The target is a STAS/SEC14 domain-containing protein from Gammaproteobacteria.

Target sequence: MGIEHGEVSISLKGNIIVVRNVGAFNEYGAQQYTSGIEAIVNDLQDTSFSILINNLEFLGGTPEAYQELENYNVWLNQQKLIAKAMVITSNTTLDVINKLSPSRASQQTRSFDNEKDAMNWLQTIS

Starting nanobody, numbered sequentially along the chain: EVQLVESGGGVVQPGGSLRLSCAASGFTGGFGNIYWYRQAAGIERELIAAILIGGWKYYVDSVKGRFTISRDNSENTMYLQMNSLRAEDTGLYYCATILPSESGGVYDYWGQGTLVTVSS

Backbone model:
């Protein structure tokens, strides 16, 4: 709510966390994203999981939002993550994400231009 | 309909300066993020500078302190001021922005590129 723009929806389908990010994010919007996933991962305990991130309507974030993302990816690298699929059509946005959250580079990740192919890949690998 | 056109490239000696312009047409309102990329021969296009949400400016280390990205929303134009140019700055320079699509999603829009050659 308020100025901390960015809308996040998060759900769990089996062991695949499904996230949709919409709009431009500040640190509060980024915290909704990171805290929501952290809560689900903590509830999964020893279960391995994958993440589908739908960024088709993601407009980027503030520097503080990207710092939150990097802190989160440092934490995520110590969890039982199998794979992460990002649904995204903006290569410039993906470039910024990679530059400002380098800790995601050690994760098994792939990019897709649609949710169906992303989900199929995750279901095959999971 | 959305078009970005770069200009201002040319041949310059090491230590020299150039100012690139990127004029936008075919849309209203301000840019989202705005970017400059460069492509040297045989290398993939690389992000070198951006203005991110909130007006924060990002530069890769190799250009930081030498290049300045800026924009003039009243003219729908973005700029890259390049100072203290080096031979390794030679390449094709592209501007880019992101815009929401009416059919959903967020897409990149690119200019055609302007050539910068830094040589003795």
């Amino acid at each position: 709510m308020g100025i901390e723009h960015g809308e996040v929806s998060i759900s769990l389908k089996g062991n695949i966390i499904v996230v949709r990010n919409v709009g431009a994010f500040n640190e509060y919007g980024a915290q909704q994203y990171t805290s929501g996933i952290e809560a689900i991962v903590n509830d999964l305990q020893d279960t391995s999981f994958s993440i589908l991130i739908n960024n088709l309507e993601f407009l980027g974030g503030t520097p503080e939002a990207y710092q939150e993302l990097e802190n989160y990816n440092v934490w995520l690298n110590q969890q039982k993550l199998i794979a992460k699929a990002m649904v995204i059509t903006s290569n410039t946005t993906l470039d910024v994400i990679n530059k400002l959250s380098p800790s995601r580079a050690s994760q098994q990740t792939r990019s897709f231009d649609n949710e169906k192919d992303a989900m199929n890949w995750l279901q095959t690998i999971s | 309909e959305v078009q970005l056109v770069e200009s201002g490239g040319g041949v310059v000696q090491p230590g020299g300066s150039l100012r690139l312009s990127c004029a936008a047409s075919g849309f209203t309102g301000g840019f989202g993020n705005i970017y400059w990329y460069r492509q040297a021969a045989g290398i993939e296009r690389e992000l070198i500078a951006a203005i991110l949400i909130g007006g924060w400016k990002y530069y890769v280390d190799s250009v930081k302190g030498r290049f300045t990205i800026s924009r003039d929303n009243s003219e729908n134009t973005m700029y890259l001021q390049m100072n203290s140019l080096r031979a390794e700055d030679t390449g094709l320079y592209y501007c880019a922005t992101i815009l929401p699509s009416e059919s959903g999603g967020v897409y990149d829009y690119w200019g055609q590129g302007t050539l910068v050659t830094v040589s003795s």

All structures and effects on binding described here are computed predictions, not laboratory measurements.

## Trial 1: Ile53 and Tyr107

Q: In which direction do the binder mutations Ile53 to Thr and Tyr107 to Ser push binding?

A: Nowhere; predicted binding stays about level, so the starting design remains the baseline.

In CDR2, Ile53 rests against the target's Ala24, Gly60 and Gly61, while the smaller, more polar Thr keeps only Gly61. In CDR3, Tyr107 grazes target Thr89, and Ser makes no lasting contact. The lost contacts seem to matter little here, although paired mutations can mask each other.

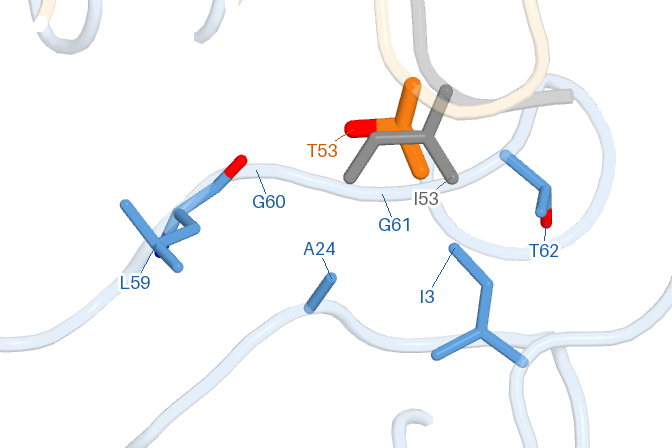
Ile53 to Thr, with the old side chain in gray, the new one in orange and target residues, including Ala24, Gly60 and Gly61, in blue. Only one of the repeated predictions is pictured each time, with dashes for its possible hydrogen bonds; only those that persist from model to model count as bonds in the text.

## Trial 2: Tyr35 and Tyr58

Q: Would Tyr35 to Asn, together with Tyr58 to Ile, make the binder better?

A: Probably not; it looks worse in the prediction, and both mutations are dropped.

In CDR1, Tyr35 leans on target Thr92, whereas Asn hydrogen-bonds to that residue's backbone. In CDR2, Tyr58 covers the target's Lys99 and Leu100, but Ile reaches only Leu100. New contacts form elsewhere, with target Tyr66, Ser90 and Asp95, yet apparently fail to compensate. Losing either aromatic ring could be responsible.

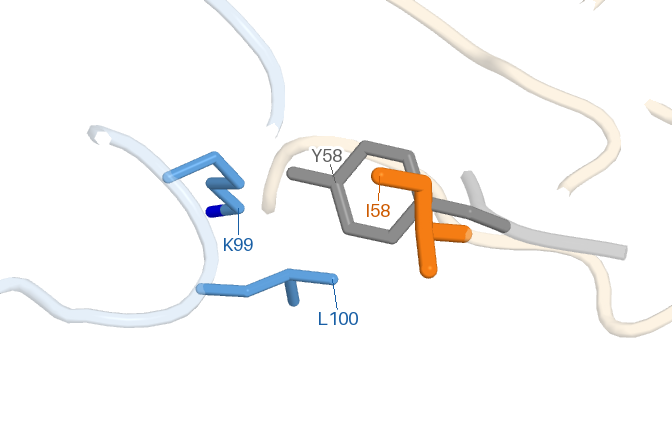
Tyr58 to Ile, beside target Lys99 and Leu100.

## Trial 3: Asn33

Q: Will Asn33 to Phe let the binder engage the target more strongly?

A: No, it is predicted to bind about as strongly, and Asn33 stays.

This CDR1 residue only brushes target Leu59, while Phe settles against it, a natural hydrophobic pairing. The binder's Val106 also gains a backbone hydrogen bond with target Ser90. However, the binder's Ile98 loses its own contact with Leu59, so the ring may simply trade one contact for another.

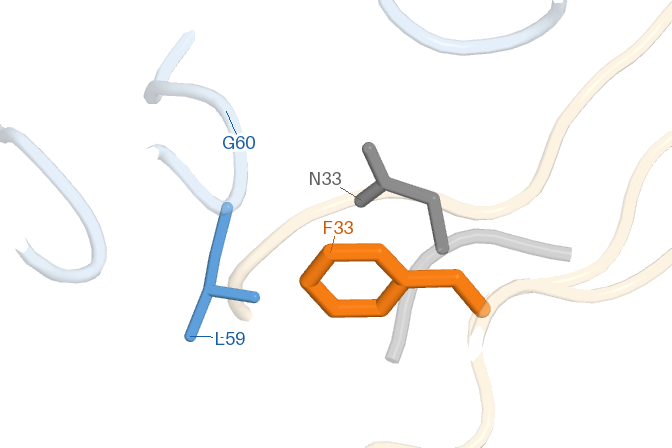
Asn33 to Phe, beside target Leu59 and Gly60.

## Trial 4: Tyr58

Q: In which direction does Tyr58 to Phe push binding?

A: Nowhere; modelled binding stays put, and so does the baseline.

Phe is Tyr without the hydroxyl, and both rings lie against the target's Lys99 and Leu100. In this background, the ring appears sufficient to cover their hydrocarbon surfaces.

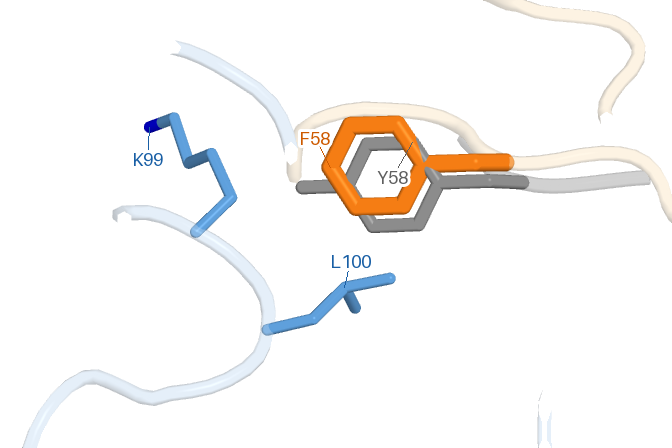
Tyr58 to Phe, with target Lys99 and Leu100.

## Trial 5: Phe31 and Ile53

Q: Would Phe31 to Leu, combined with Ile53 to Val, make the binder better?

A: Probably, yes. The prediction improves, and both mutations enter the baseline.

Neither Phe nor Leu at CDR1 position 31 touches the target consistently. Val53 meets target Ala24, Gly60 and Gly61 just as Ile did, while the binder's Ile98 eases away from target Leu59. These contacts don't explain the gain, and neither mutation can be credited alone.

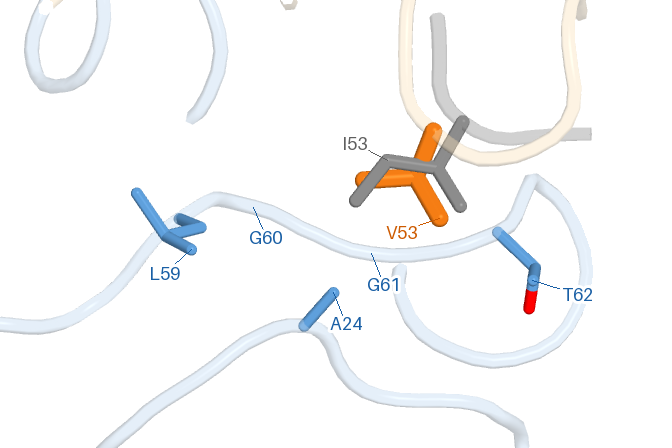
Ile53 to Val, near target Ala24, Gly60 and Gly61.

## Trial 6: Ile98

Q: Will Ile98 to Ala let the binder engage the target more strongly?

A: Yes, more strongly, according to the prediction. Ala98 is carried forward.

Despite its bulk, Ile98 in CDR3 only skims the target's Leu59, Ser90, Thr92 and Thr93. Ala remains lightly in touch with all but Leu59. Meanwhile, the binder's Val106 now nestles against target Ser90 and forms a backbone hydrogen bond with it. The smaller side chain may give the loop room to seat more closely.

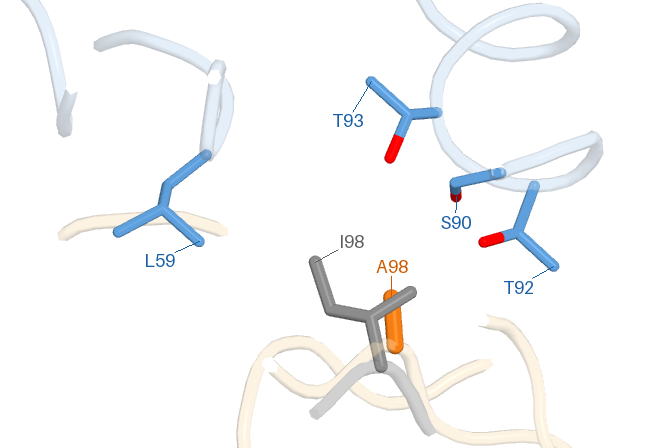
Ile98 to Ala, among target Leu59, Ser90, Thr92 and Thr93.

## Trial 7: Tyr107

Q: In which direction does Tyr107 to His push binding?

A: Downward, in the prediction, so the baseline keeps Tyr107.

Tyr107 now lies against target Thr89, a contact that the smaller, more polar His fails to hold. The backbone bond between binder Val106 and target Ser90 also disappears, as do contacts with target Gly60 and Tyr66, although binder Tyr35 picks up target Val96. Tyr107 may help steady CDR3 in this baseline; Ser was tolerated in trial 1, when the ring hardly reached Thr89.

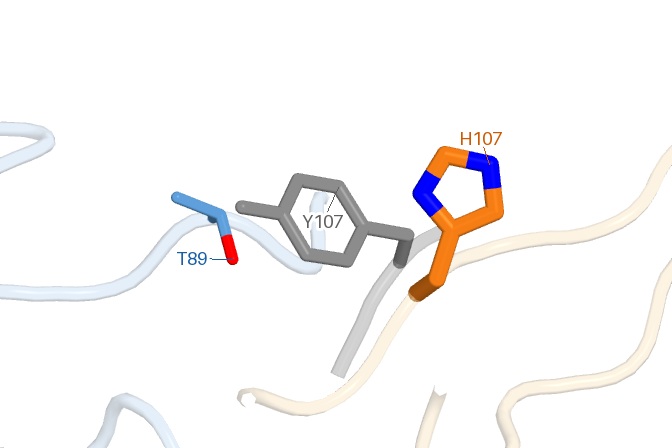
Tyr107 to His, next to target Thr89.

## Trial 8: Ala96 and Gly105

Q: Would Ala96 to Lys, along with Gly105 to Trp, make the binder better?

A: Probably not; the computed result is far worse, and neither mutation is kept.

Both CDR3 residues make only glancing contacts, Ala96 with target Thr92 and Gly105 with target Leu56, Glu57 and Thr89. The variant cannot be placed reliably on the target, so there are no new contacts to interpret. A long charged chain or a bulky ring could disrupt the loop or crowd the interface, but the cause is unresolved.

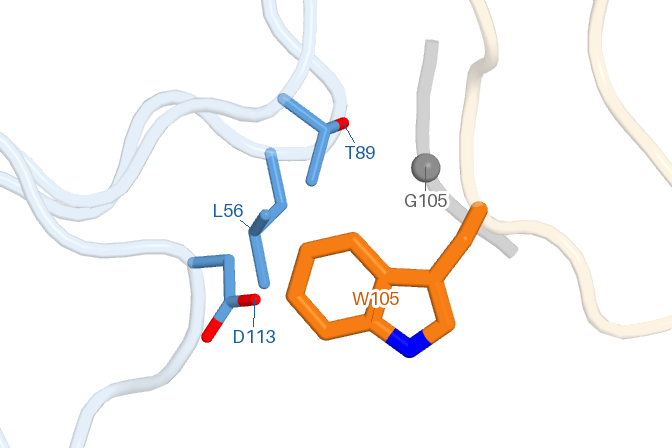
Gly105 to Trp, with the variant laid onto the baseline's pose near target Leu56, Thr89 and Asp113.

## Trial 9: Tyr58

Q: Will Tyr58 to Trp let the binder engage the target more strongly?

A: No, the expected strength is about the same, and Tyr58 stays.

Trp sits against the same target residues, Lys99 and Leu100. There seems to be room for its larger ring system, but the extra surface finds no new partner.

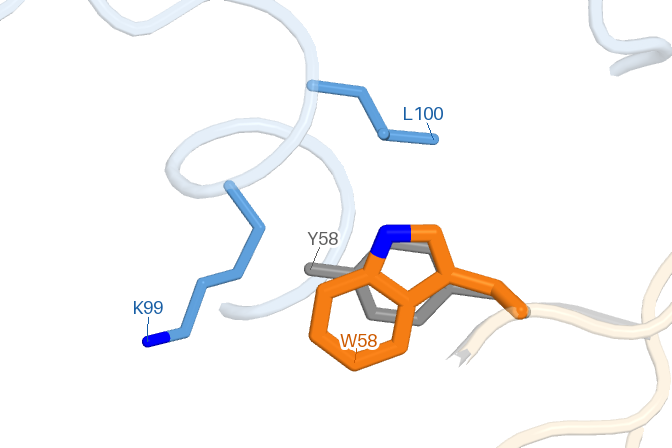
Tyr58 to Trp, beside target Lys99 and Leu100.

## Trial 10: Val106

Q: In which direction does Val106 to Thr push binding?

A: Sharply downward, the prediction says. The baseline retains Val106.

In CDR3, Val106 hydrogen-bonds through its backbone to the target's Leu56, Thr89 and Ser90, and fits against Glu57, Leu59 and Ser90. Thr has nearly the same shape, with a hydroxyl replacing a methyl. It keeps those bonds and adds another to the Leu56 backbone, but loses the close fit with Glu57 and Leu59. CDR2 contacts with target Gly60 and Tyr66 also go. The likely lesson is that this spot needs a nonpolar group, and an extra hydrogen bond cannot repay the cost of taking a hydroxyl out of water.

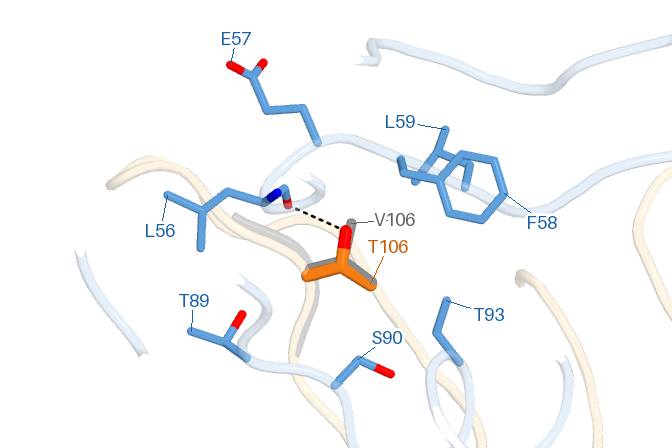
Val106 to Thr, among target Leu56, Glu57, Leu59, Thr89 and Ser90.

## Trial 11: Tyr35

Q: Would Tyr35 to Leu make the binder better?

A: Probably not; the prediction looks essentially unchanged, and the baseline stands.

Leu preserves the contact with target Thr92, suggesting that a nonaromatic hydrophobic side chain can do this job. Binder Asn33 loses a hydrogen bond to the backbone of target Leu59, and binder Val53 slips from target Ala24 and Gly60, with no evident net cost.

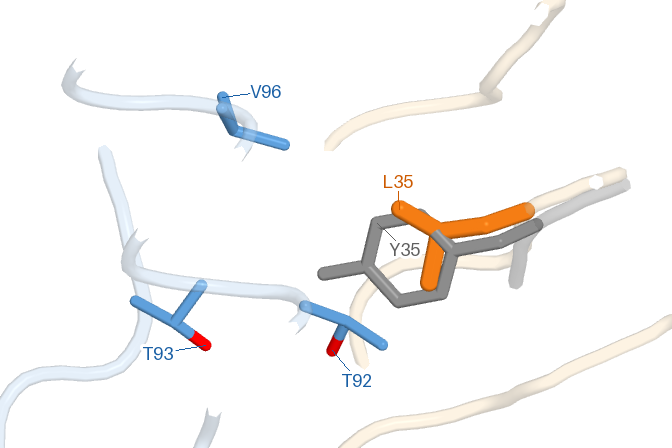
Tyr35 to Leu, near target Thr92, Thr93 and Val96.

## Trial 12: Tyr58

Q: On the current baseline, will Tyr58 to Phe let the binder engage the target more strongly?

A: No, it is modelled to bind less strongly, so Tyr58 remains.

Phe still covers target Lys99 and Leu100, but other CDR2 contacts lapse: Val53 with target Gly60, and Trp56 with target Thr62. The same mutation was neutral in trial 4, so its effect seems to depend on the surrounding sequence. The hydroxyl might influence how the loop sits, though it shows no hydrogen bond to the target.

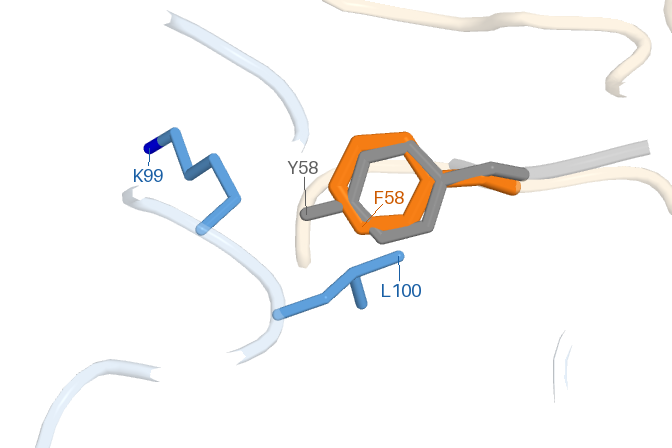
Tyr58 to Phe, alongside target Lys99 and Leu100.

## Trial 13: Ala98

Q: In which direction does Ala98 to Gln push binding?

A: Downward; predicted binding weakens, and Ala98 is retained.

Gln turns Ala's faint contacts with target Ser90, Thr92 and Thr93 into hydrogen bonds. Yet binder Val106 loses both its snug contact and its backbone bond with Ser90, exactly what it gained in trial 6. A longer side chain at position 98 plausibly props the loop away from the target.

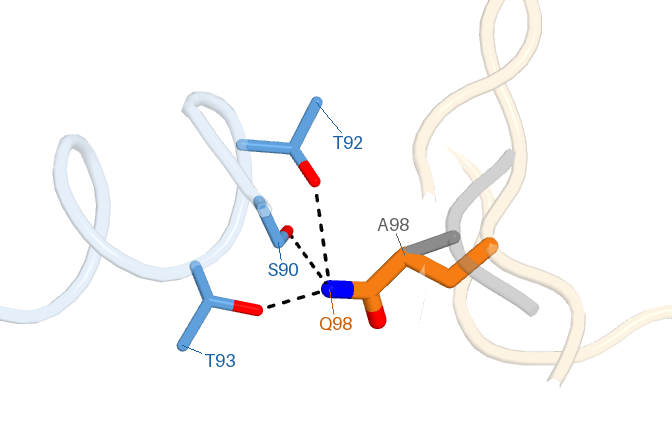
Ala98 to Gln, facing target Ser90, Thr92 and Thr93.

## Trial 14: Gly105

Q: Would Gly105 to Ile make the binder better?

A: Probably, yes. Computed binding improves, and Ile105 joins the baseline.

With no side chain, Gly105 scarcely reaches the target's Leu56, Glu57 and Thr89. Ile lays a branched hydrocarbon against Leu56 and Thr89. That added nonpolar contact appears to outweigh the loss of binder Val53's contact with target Gly60 and binder Val106's backbone bond with target Ser90.

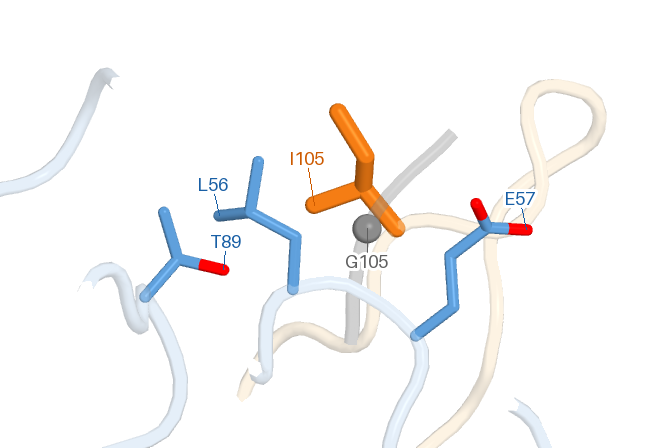
Gly105 to Ile, beside target Leu56, Glu57 and Thr89.

## Trial 15: Trp56

Q: Will Trp56 to Leu let the binder engage the target more strongly?

A: No, less strongly in the prediction. The baseline keeps Trp56.

This CDR2 residue spreads across the target's Thr62, Pro63, Tyr66 and Leu100 and hydrogen-bonds to the backbone of Gly61. Leu holds on to Pro63 alone. It lacks both the broad ring and its NH donor, so hydrophobicity by itself seems insufficient.

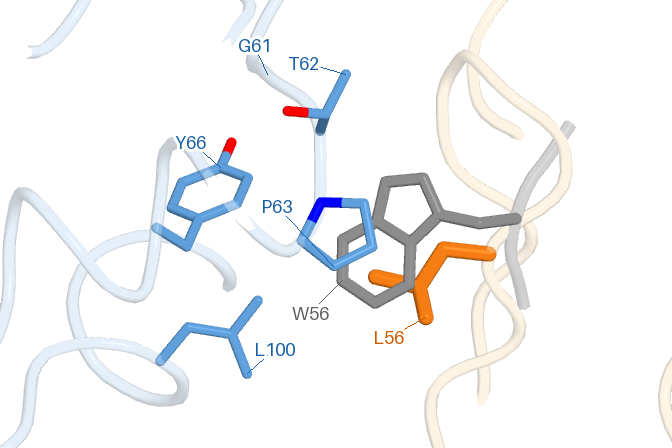
Trp56 to Leu, among target Gly61, Thr62, Pro63, Tyr66 and Leu100.

## Trial 16: Val53 and Ala98

Q: In which direction do Val53 to Ser and Ala98 to Asn push binding?

A: Nowhere; predicted binding holds roughly steady, and neither mutation is adopted.

Ser53 gives up Val's contact with target Ala24, keeps Gly61 and hydrogen-bonds to the Leu59 backbone. Asn98 bonds to target Thr92 and Thr93, which Ala only brushed. The new bonds may just cover the cost of burying polar groups, or one mutation may offset the other.

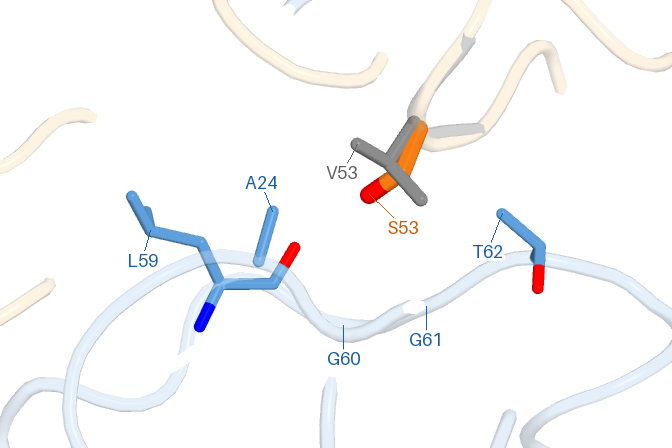
Val53 to Ser, near target Ala24, Leu59 and Gly61.

## The best design

The top-ranked design is the baseline set in trial 14, carrying Phe31 to Leu, Ile53 to Val, Ile98 to Ala and Gly105 to Ile. It is predicted to bind far better than the start, with a confidently modelled interface.

Final sequence: EVQLVESGGGVVQPGGSLRLSCAASGFTGGLGNIYWYRQAAGIERELIAAILVGGWKYYVDSVKGRFTISRDNSENTMYLQMNSLRAEDTGLYYCATALPSESGIVYDYWGQGTLVTVSS

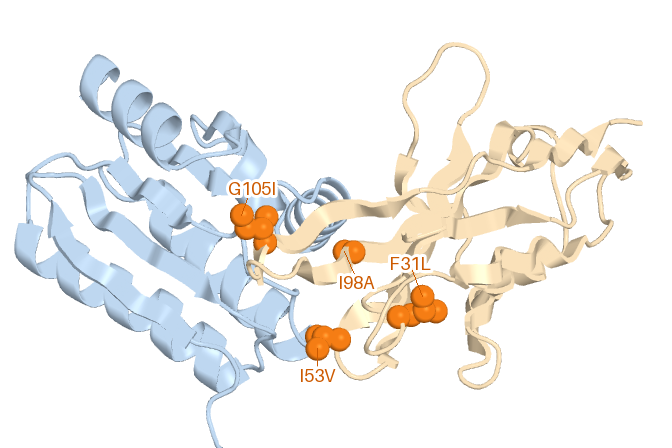
The final complex, with the target in pale blue, the binder in pale orange and side chains that differ from the start as orange spheres.

## What this target wants

The predictions favor nonpolar CDR3 side chains: Ile105 against target Leu56 and Thr89, and especially Val106 against target Glu57, Leu59 and Ser90, anchored by backbone hydrogen bonds. They also favor a small Ala at binder position 98 and Tyr107 beside target Thr89.

In CDR2, they favor the broad Trp56 over the target patch around Pro63, and Tyr or Trp at position 58 against target Lys99 and Leu100. Val53 is supported only in combination with Leu31. Target Thr92 accepts either Tyr or Leu at binder position 35 and also meets the binder's Tyr37, Asp108 and Trp110. Tyr37 hydrogen-bonds to target Asp95, and Asp108 to target Ser90 through Thr92, but these residues and Trp110 were never varied.

In the binder, the predictions argue most strongly against Thr106 and the pairing of Lys96 with Trp105. They also disfavor Leu56, Gln98, His107, Asn35 paired with Ile58 and, in the later background, Phe58. Extra hydrogen bonds look like a poor trade wherever they cost the close fit around Val106.